Modelled mutations in an antibody against a ground-like domain-containing protein

The target is a ground-like domain-containing protein from Strongyloidea, with this sequence: MTTQAPLGDVPSTVVPEAEEKVVDITNLKLTDDPLCNSEDLRKLMLDNIDDNLNSSKRLIQLAAEAQFGGRFDVICANGDFSYVTNTELFCQETKGDISCYTYRQL

The starting antibody, heavy chain then light chain, each numbered sequentially from its own first residue, is: VH: QVQLQQPGSELVRPGASVKLSCKASGYTAIFFKMHWVKQRPGQGLEWIGNIIPVTGDTNYNEKFKRKATLTVDTSSNTAYMELSSLTSEDSAVYFCTVLLMEYWGQGTSVTVSS VL: DVVMTQTPLSLPVSLGDQASISCRSSQSLLTSYGYSYLHWYLQKPGQSPKLLIYKASSRNSGVPDRFSGSGSGTDFTLKISRVEAEDLGVYFCSQSLKKPFTFGGGTKLEIK

Structure prediction before any mutation:
């Protein structure tokens, strides 16, 4: 798999290939927490949020796609943000001064 | 799912160096920060540092900054920790661990003996 | 560094007893969203540590419901409602908010 130069701290040359199939919604352990409906996704985010927005967002995206399959969008900020997204798998978490939100595209 | 394989033991002499391995399997471990933790007999756990495999970036506990060197070989999914200038204080079990320190290797027991 | 202080250092119990272990951090582990970056581990004899509780109160997958974590900020408690033989070992708290990540000194849960 070929890639481009990194856009931040994480090289874009690392692209998941031959990854696990997209984990179907019926096989996900989902909860009713309005900010984060997967504890597996929460643990992944907590492991990857650090004091650098660029690395945090890229590491979360790569790890989430590797673990769950599909495509994920990730937003990280040093302050409050608001969003509306259409998704079945999502998580918002905060570590220190950085908050991140990730979700699997439909 | 994630498995971390470490050799069981190493016997080394004072003043020497040792390079400990941690081979990851289960799925692509290069997406997880790899942490290393020291445990001396009858003592607690000490965080040595971590490495981000995709960038090679490291973070060290200052206590270990001149003792340990963390590297990774992404082609073999193996992380390494080299311990230098060994003394009896370095005799311990060393663990690798990932994903909020949920998955742990079995640990390598390092014995520094003359 | 954030210092993690556990009490007691040794906790002798009879099977079926309730056990309670305290962990205090030298700095607040609370984030802006009200979560604390404190985790609990059990290390059984001859084994590597096992994650029991993350973020102060969230039980890890596969951990029995007799384990519960509570507390916020600087003061945290792990409780075991009915101790079983498989629960014996050394319990550690840890923090993952500030580098270097640090662990408590451990609490040995053992039979009287």
């Amino acid at each position: 798999m070929t890639t481009q130069a990194p856009l931040g701290d994480v090289p874009s040359t690392v692209v998941p290939e031959a990854e696990e199939k997209v984990v179907d919604i019926t096989n996900l352990k989902l909860t009713d927490d309005p900010l984060c409906n997967s504890e597996d996704l929460r643990k992944l985010m907590l492991d990857n949020i650090d004091d650098n927005l660029n690395s945090s967002k890229r590491l979360i995206q790569l790890a989430a796609e590797a673990q769950f399959g599909g495509r994920f969008d990730v937003i990280c900020a040093n302050g409050d943000f608001s969003y509306v997204t259409n998704t079945e798998l999502f998580c918002q978490e905060t570590k220190g001064d950085i908050s991140c939100y990730t979700y699997r595209q439909l | 799912q994630v498995q971390l394989q470490q050799p069981g033991s190493e016997l080394v002499r004072p003043g020497a160096s040792v390079k400990l391995s941690c081979k990851a399997s289960g799925y692509t471990a290069i997406f997880f920060k790899m942490h290393w933790v020291k445990q001396r007999p009858g003592q607690g756990l000490e965080w040595i540092g971590n490495i981000i495999p995709v960038t090679g970036d490291t973070n060290y506990n200052e206590k270990f900054k001149r003792k340990a060197t963390l590297t990774v070989d992404t082609s073999s999914n193996t992380a390494y920790m080299e311990l230098s200038s060994l003394t009896s204080e370095d005799s311990a079990v060393y663990f690798c661990t990932v994903l909020l320190m949920e998955y742990w290797g079995q640990g390598t027991s390092v014995t520094v003996s003359s | 560094d954030v210092v993690m202080t556990q009490t007691p250092l040794s906790l002798p119990v009879s099977l079926g007893d309730q056990a309670s272990i305290s962990c205090r951090s030298s700095q607040s582990l609370l984030t802006s969203y009200g979560y604390s970056y404190l985790h609990w581990y059990l290390q059984k004899p001859g084994q590597s540590p096992k994650l029991l509780i993350y973020k102060a109160s969230s039980r890890n997958s596969g951990v029995p419901d007799r384990f519960s974590g509570s507390g916020s900020g600087t003061d945290f408690t792990l409780k075991i409602s009915r101790v079983e033989a498989e629960d014996l070992g050394v319990y550690f708290c840890s923090q993952s908010l500030k580098k270097p990540f640090t662990f408590g000194g451990g609490t040995k849960l053992e039979i009287k």

Every structure and every effect described here was calculated from scores of modelled interfaces; none was measured in an experiment.

The first mutant carries heavy-chain p.Phe32Leu, in CDR-H1. According to the prediction, it binds the target worse than the running best, which at this point is the starting antibody. Phe32 only grazes the target's Ala63 and Gln67, and the model cannot place Leu32 reliably. With so little contact to lose, the contacts do not explain the result. The mutation is dropped.

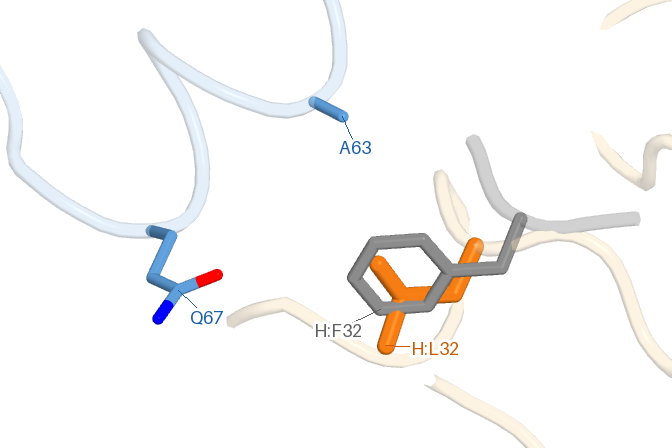
Heavy-chain p.Phe32Leu in close-up, with the old side chain grey, the new one orange and the target's Ala63 and Gln67 blue. These views use one predicted model apiece and draw its polar contacts as dashes; the discussion ignores those that don't recur across predictions.

The next mutant carries heavy-chain p.Leu100Phe, in CDR-H3. Next to the running best, it is predicted to bind the target worse. Leu100 lies against the target's Lys43 and Leu46, while its backbone hydrogen-bonds to Asp47. Phe100 has no dependable modelled position. A likely reason is size: the bulkier ring may not fit where leucine does. The starting antibody remains the running best.

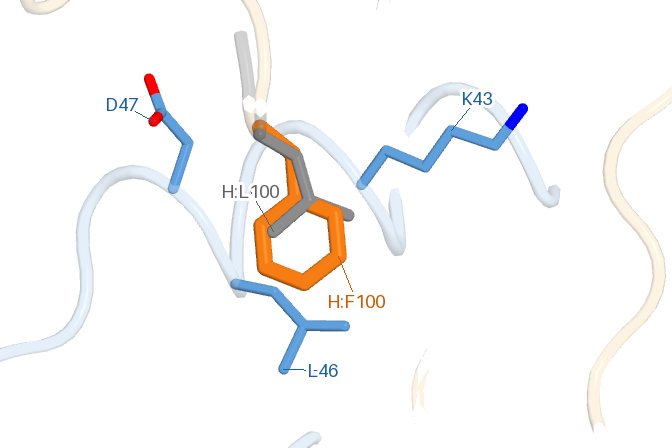
Heavy-chain p.Leu100Phe in close-up, with the target's Lys43, Leu46 and Asp47.

Heavy-chain p.Leu99Phe changes the neighbouring CDR-H3 residue. With it installed, the binder is expected to prove inferior to the running best. Leu99 rests on the target's Leu44, one hydrophobic side chain against another. Phenylalanine is hydrophobic too, so lost greasiness is not the problem; its extra bulk may be, though its placement is too uncertain to show this. The mutation is not kept.

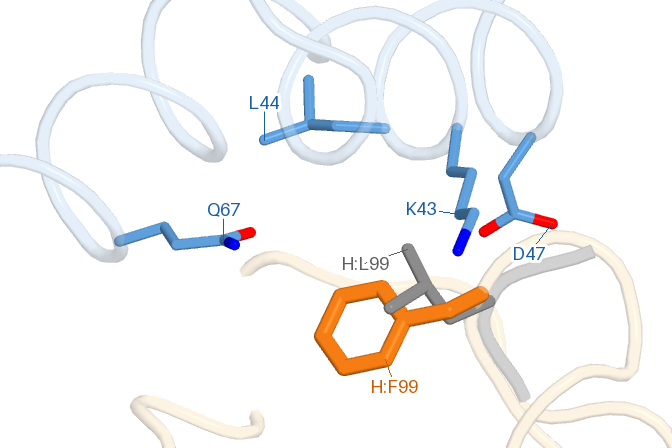
Heavy-chain p.Leu99Phe in close-up, with the target's Lys43, Leu44, Asp47 and Gln67.

Heavy-chain p.Lys33Tyr sits in CDR-H1. According to the prediction, this mutant binds the target worse than the running best. Lys33 forms a salt bridge with the target's Asp50. Tyrosine carries no positive charge, so it cannot replace that bridge, which probably accounts for at least part of the loss. The model gives no trustworthy position for Tyr33, and Lys33 stays.

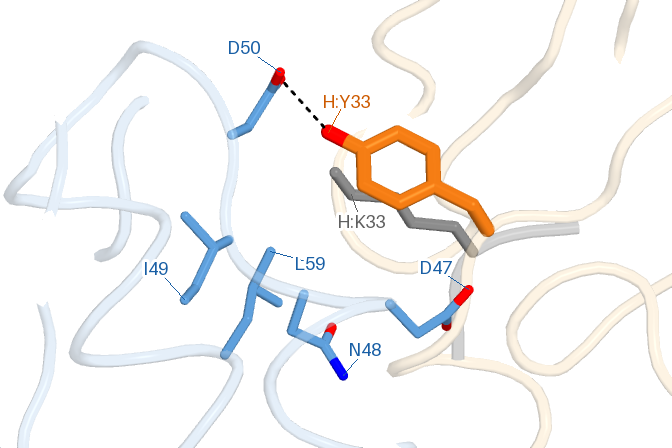
Heavy-chain p.Lys33Tyr in close-up, with the target's Asp47, Asn48, Ile49, Asp50 and Leu59.

Light-chain p.Leu97Thr falls in CDR-L3. Next to the running best, the mutant is predicted to bind the target less well. Leu97 makes only marginal contact with the target's Gly96, and where Thr97 would sit is unclear. Threonine is smaller and more polar, but such a slight contact does not explain the drop. Leu97 is retained.

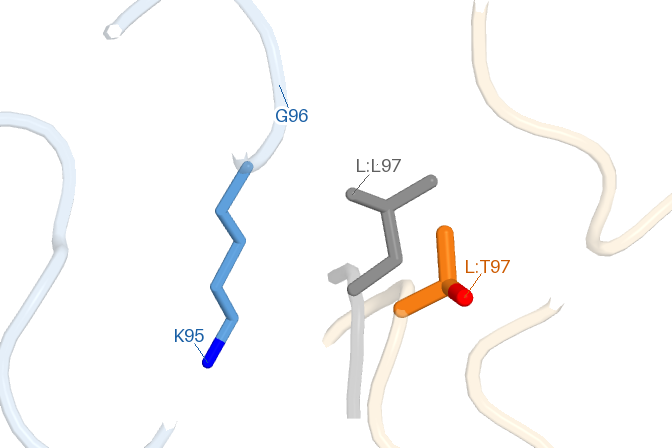
Light-chain p.Leu97Thr in close-up, with the target's Lys95 and Gly96.

Light-chain p.Tyr37Ser alters CDR-L1. With it installed, the binder is predicted to prove about equivalent to the running best. Tyr37 packs against the target's Leu46 and Lys95, and its side chain hydrogen-bonds to the backbone of Thr94 and Lys95. Ser37 keeps no lasting contact with the target. On paper that is a substantial loss, and the contacts do not explain why the prediction hardly moves. Without a gain, the mutation is not carried forward.

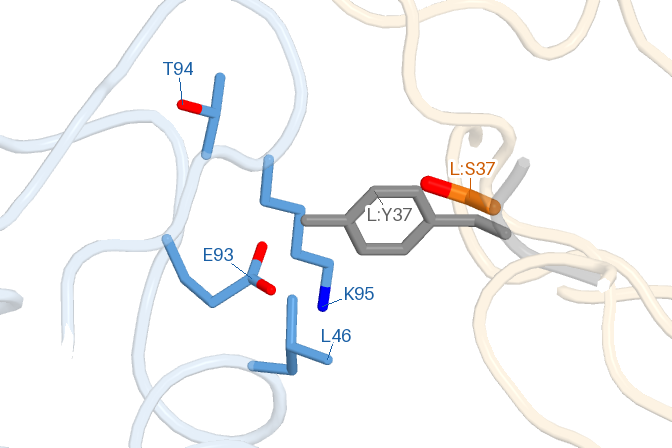
Light-chain p.Tyr37Ser in close-up, with the target's Leu46, Glu93, Thr94 and Lys95.

Heavy-chain p.Phe31Leu returns to CDR-H1. According to the prediction, the mutant binds the target worse than the running best. Phe31 covers a broad hydrophobic patch on the target: Val14, Pro16, Leu62, Ala63 and Ala66. Leucine is hydrophobic but smaller and not aromatic, so it probably covers less of that patch, although its modelled position is unsettled. Phe31 remains.

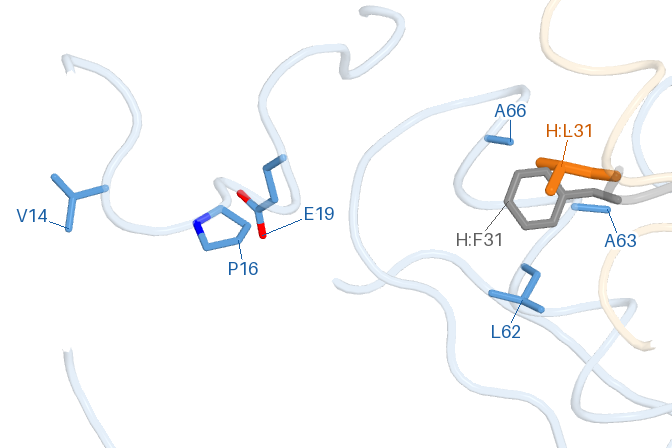
Heavy-chain p.Phe31Leu in close-up, with the target's Val14, Pro16, Glu19, Leu62, Ala63 and Ala66.

Heavy-chain p.Lys33Arg exchanges one basic CDR-H1 residue for another. Next to the running best, this mutant is predicted to bind the target about equally well. Arg33 keeps the salt bridge with the target's Asp50, and its side chain adds a hydrogen bond to the backbone of Asp47. Heavy-chain His35 also gains a hydrogen bond to Asp47, while Phe31 loses its packing on Ala63. Preserving the positive charge plausibly explains why nothing is lost overall. The running best does not change.

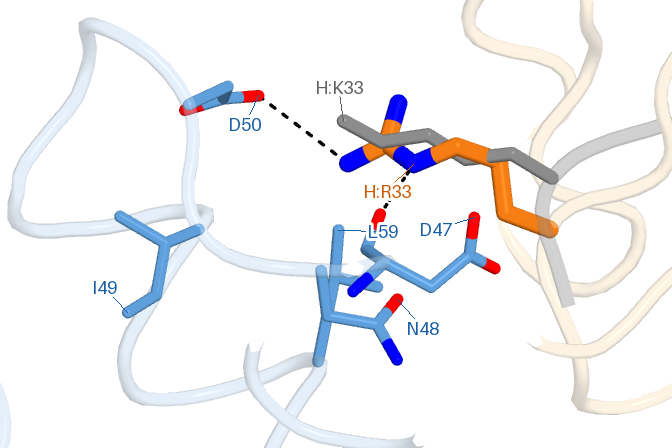
Heavy-chain p.Lys33Arg in close-up, with the target's Asp47, Asn48, Ile49, Asp50 and Leu59.

Light-chain p.Ser96Asp is in CDR-L3. With it installed, the binder is expected to prove superior to the running best. The backbone of residue 96 hydrogen-bonds to the target's Lys95 before and after, but Asp96 adds a salt bridge to that lysine. This pairing of opposite charges is the likeliest source of the gain. Elsewhere, heavy-chain His35 gains a hydrogen bond to Asp47, heavy-chain Glu102 now packs on Lys43 and light-chain Tyr54 on Arg42, while heavy-chain Phe31 leaves Val14. The mutant becomes the running best.

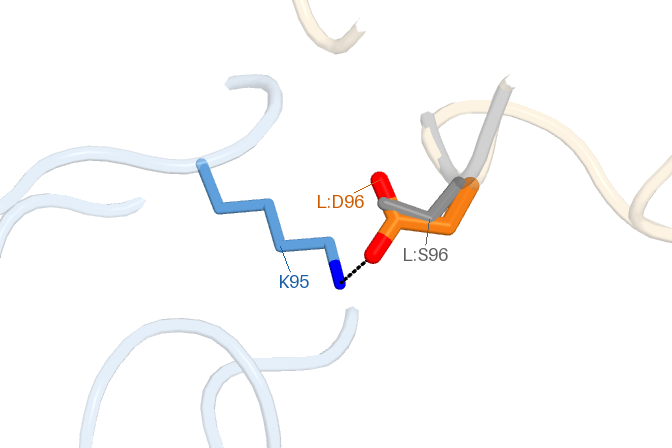
Light-chain p.Ser96Asp in close-up, with the target's Lys95.

A triple mutant combines heavy-chain p.Phe31Trp in CDR-H1, p.Thr55Asn in CDR-H2 and p.Glu102Arg in CDR-H3. According to the prediction, it binds the target far worse than the running best. Phe31 packs on the target's Leu62 and Ala66, Thr55 merely brushes Asp9 and Val10, and Glu102 forms a salt bridge with Lys43. None of the three replacements has a reliable position. Arg102 would bring a positive charge towards a lysine, a plausible contributor, but the mutations cannot be judged separately. All three are discarded.

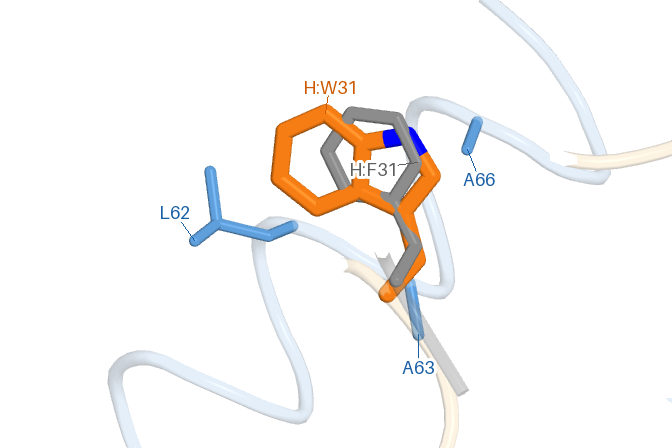
Heavy-chain p.Phe31Trp in close-up, with the target's Leu62, Ala63 and Ala66.

Heavy-chain p.Phe31Tyr is tested alone. Next to the running best, the mutant is predicted to bind the target about equally well. Tyr31 packs on the target's Leu62 and Ala66, just as Phe31 does. Keeping an aromatic ring probably preserves this contact, and the added hydroxyl gains no modelled hydrogen bond. The mutation is not carried forward at this point.

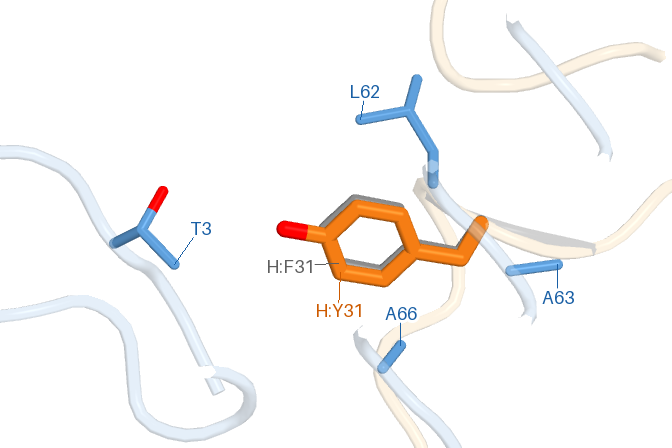
Heavy-chain p.Phe31Tyr in close-up, with the target's Thr3, Leu62, Ala63 and Ala66.

Another triple mutant joins heavy-chain p.Phe31Tyr and p.Lys33Arg, both in CDR-H1, to light-chain p.Thr31Gly in CDR-L1. With all three installed, the binder is predicted to prove superior to the running best. Tyr31 now packs on the target's Val14, Pro16, Leu62 and Ala66, and its side chain hydrogen-bonds to the backbone of Val14 and Val15. Arg33 keeps the bridge to Asp50 and adds a bond to the Asp47 backbone. Gly31 gives up most of Thr31's contact with Gly96, but its neighbour Ser32 gains hydrogen bonds to Gly96, backbone to backbone, and to Asp97; light-chain Tyr37 gains one to Thr94. The extra polar contacts may explain the improvement. Each heavy-chain mutation was neutral alone, and the glycine has not been tested alone, so the credit stays shared. All three are carried forward.

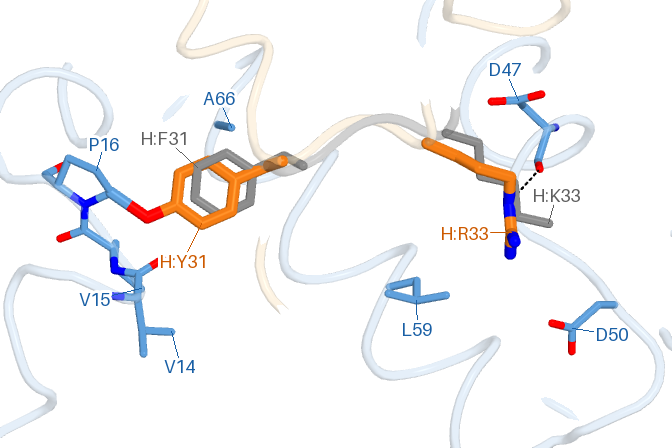
Heavy-chain p.Phe31Tyr and p.Lys33Arg in close-up, with the target's Val14, Val15, Pro16, Asp47, Asp50, Leu59 and Ala66.

Heavy-chain p.Glu102Asp shortens an acidic CDR-H3 side chain. According to the prediction, the mutant binds the target better than the running best. Glu102 has a salt bridge with the target's Lys43 but also lies near the like-charged Asp40. Asp102 keeps the bridge and the packing on Lys43 without that close approach, so relief of repulsion is a reasonable inference. Light-chain Tyr33 gains a hydrogen bond to the Gly79 backbone and Tyr54 one to Arg42; in exchange, Tyr54 loses its packing on Lys43 and the heavy-chain Leu100 backbone its bond to Asp47. Asp102 joins the running best.

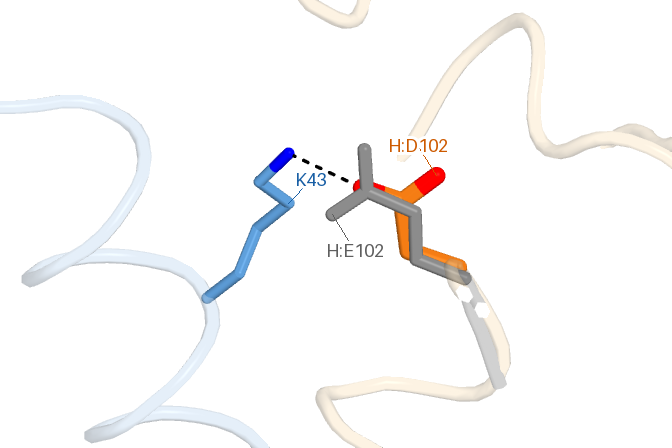
Heavy-chain p.Glu102Asp in close-up, with the target's Lys43.

The next mutant combines heavy-chain p.Tyr27Leu and p.Arg33Gln, in CDR-H1, with light-chain p.Tyr33Asp, in CDR-L1. Next to the running best, it is predicted to bind the target far worse. Tyr27 packs on the target's Pro16; Arg33 bridges to Asp50 and bonds to the Asp47 backbone; light-chain Tyr33 packs on Thr94, Asp97, Ile98 and Ser99 and bonds to the Gly79 backbone. The replacements have no reliable positions. Neutral glutamine cannot form Arg33's salt bridge, which may contribute, but the three effects are inseparable. None is kept.

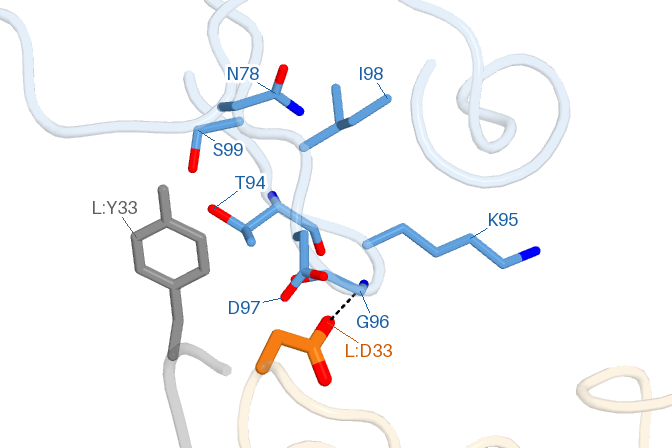
Light-chain p.Tyr33Asp in close-up, with the target's Asn78, Thr94, Lys95, Gly96, Asp97, Ile98 and Ser99.

Heavy-chain p.Phe32Leu is tried again, now in the altered CDR-H1. With it installed, the binder is expected to prove superior to the running best. Phe32 packs on the target's Ala63 and Gln67; Leu32 keeps only Gln67. Around it, Arg33 exchanges its salt bridge with Asp50 for a hydrogen bond to Asn48, His35 packs on Asp47 and Leu99 on Lys43. The smaller side chain may let its neighbours settle differently, but the contacts do not settle why the same mutation looked unfavourable in the starting antibody. This time it is carried forward.

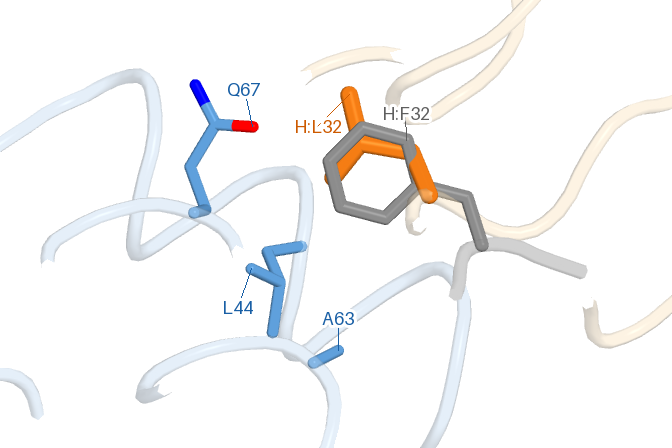
Heavy-chain p.Phe32Leu in close-up, with the target's Leu44, Ala63 and Gln67.

A further triple mutant has heavy-chain p.Thr28Trp in CDR-H1, light-chain p.Lys55Asn in CDR-L2 and light-chain p.Asp96Trp in CDR-L3. According to the prediction, it binds the target far worse than the running best. Trp28 packs on the target's Ala66 and Gln67, as Thr28 does. Asn55 loses the salt bridge with Glu93, and Trp96 loses the one with Lys95 while keeping its backbone hydrogen bond. Losing two charge pairs is a plausible cause, but the whole binder also shifts, and no single mutation can be blamed. Arg33 regains Asp50 but loses Asn48. The running best stands.

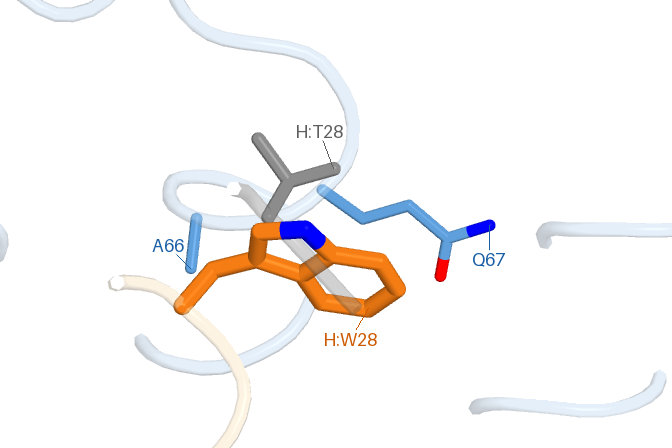
Heavy-chain p.Thr28Trp in close-up, with the target's Ala66 and Gln67.

The following mutant carries heavy-chain p.Leu100Trp and p.Tyr103His, in CDR-H3, and light-chain p.Leu97Ser, in CDR-L3. Next to the running best, it is predicted to bind the target worse. Trp100 retains Leu100's contacts with the target's Lys43 and Leu46 and packs on Asp47 as well. His103, however, loses Tyr103's hydrogen bond to Asp40, and Ser97 gives up a marginal contact. Light-chain Tyr54 also loses its hydrogen bonds to Glu39 and Arg42. Fewer polar contacts may explain the decline, though the share of each mutation is unknown. None is adopted.

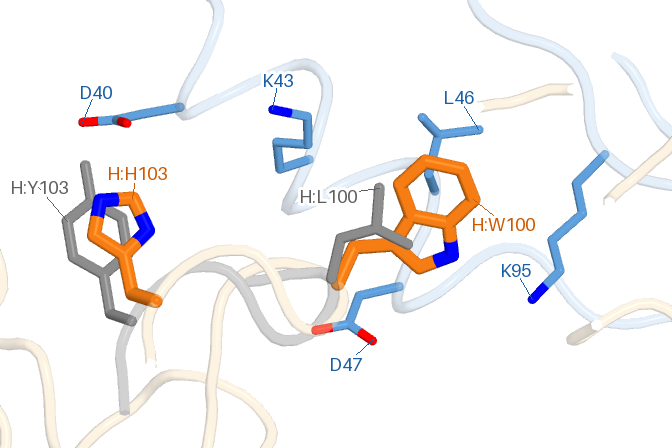
Heavy-chain p.Leu100Trp and p.Tyr103His in close-up, with the target's Asp40, Lys43, Leu46, Asp47 and Lys95.

Another mutant unites heavy-chain p.Pro53Leu in CDR-H2, heavy-chain p.Leu100Arg in CDR-H3 and light-chain p.Tyr35Asp in CDR-L1. With these installed, the binder is predicted to prove far inferior to the running best. Residue 53 has no steady contact in either form. Arg100 still packs on the target's Lys43 and Leu46, and its backbone still bonds to Asp47. Asp35 gains a hydrogen bond to Thr94 but lies near Glu93, where like charges probably repel. The binder shifts, and Arg33 and His35 lose their hydrogen bonds to Asn48 and Asp47. The causes cannot be separated, and all three mutations are rejected.

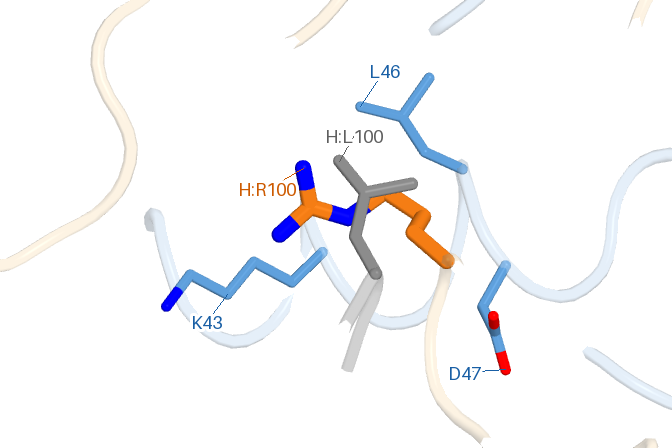
Heavy-chain p.Leu100Arg in close-up, with the target's Lys43, Leu46 and Asp47.

The best design overall therefore carries heavy-chain p.Phe31Tyr, p.Phe32Leu, p.Lys33Arg and p.Glu102Asp, with light-chain p.Thr31Gly and p.Ser96Asp. It is predicted to bind far better than the starting antibody, and its sequence is: VH: QVQLQQPGSELVRPGASVKLSCKASGYTAIYLRMHWVKQRPGQGLEWIGNIIPVTGDTNYNEKFKRKATLTVDTSSNTAYMELSSLTSEDSAVYFCTVLLMDYWGQGTSVTVSS VL: DVVMTQTPLSLPVSLGDQASISCRSSQSLLGSYGYSYLHWYLQKPGQSPKLLIYKASSRNSGVPDRFSGSGSGTDFTLKISRVEAEDLGVYFCSQDLKKPFTFGGGTKLEIK

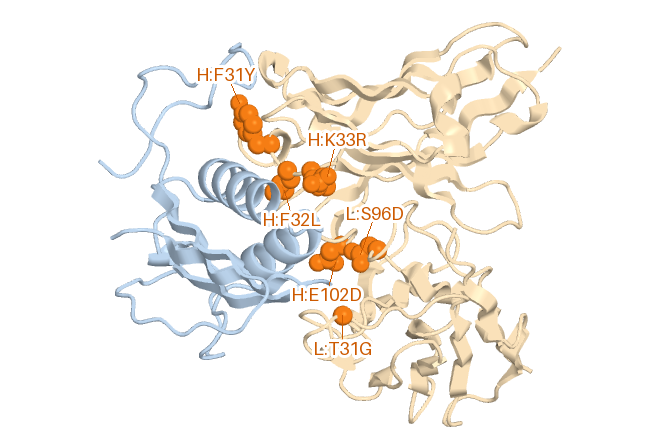
The whole final complex, with the target pale blue, the binder pale orange and the side chains that differ from the start shown as orange spheres.

What this target wants, as far as the predictions go, is first of all matched charge. They favour an acid at light-chain 96, facing the target's Lys95, and a short acid at heavy-chain 102, facing Lys43 without crowding Asp40. A basic residue suits heavy-chain 33, near Asp47, Asn48 and Asp50; tyrosine there looks worse, and glutamine appeared only in a poor triple mutant. The salt bridge to Asp50 is not essential, since the best design does without it. Light-chain Lys55, paired with Glu93, also seems worth keeping, though its replacement was tested only in company.

The hydrophobic contacts want the right shape as well as greasiness. Heavy-chain 31 favours phenylalanine or tyrosine over leucine beside Ala66. Heavy-chain 99 and 100 favour leucine over phenylalanine, against Lys43, Leu44 and Leu46. Heavy-chain 32 depends on its surroundings: leucine looks worse in the starting antibody and better in the later one.

Tyrosines at light-chain 33 and 54 and heavy-chain 103 combine packing or hydrogen bonds with the target's polar surface and are sensible to retain, though 54 was never varied and the others changed only in groups. Light-chain Tyr37 makes many contacts, yet serine scored about the same in the starting antibody, so its value is uncertain. The predictions advise caution with bulkier side chains at heavy-chain 99 and 100, with a positive charge aimed at Lys43, and with a negative one near Glu93; the evidence on both charges comes only from combined mutations.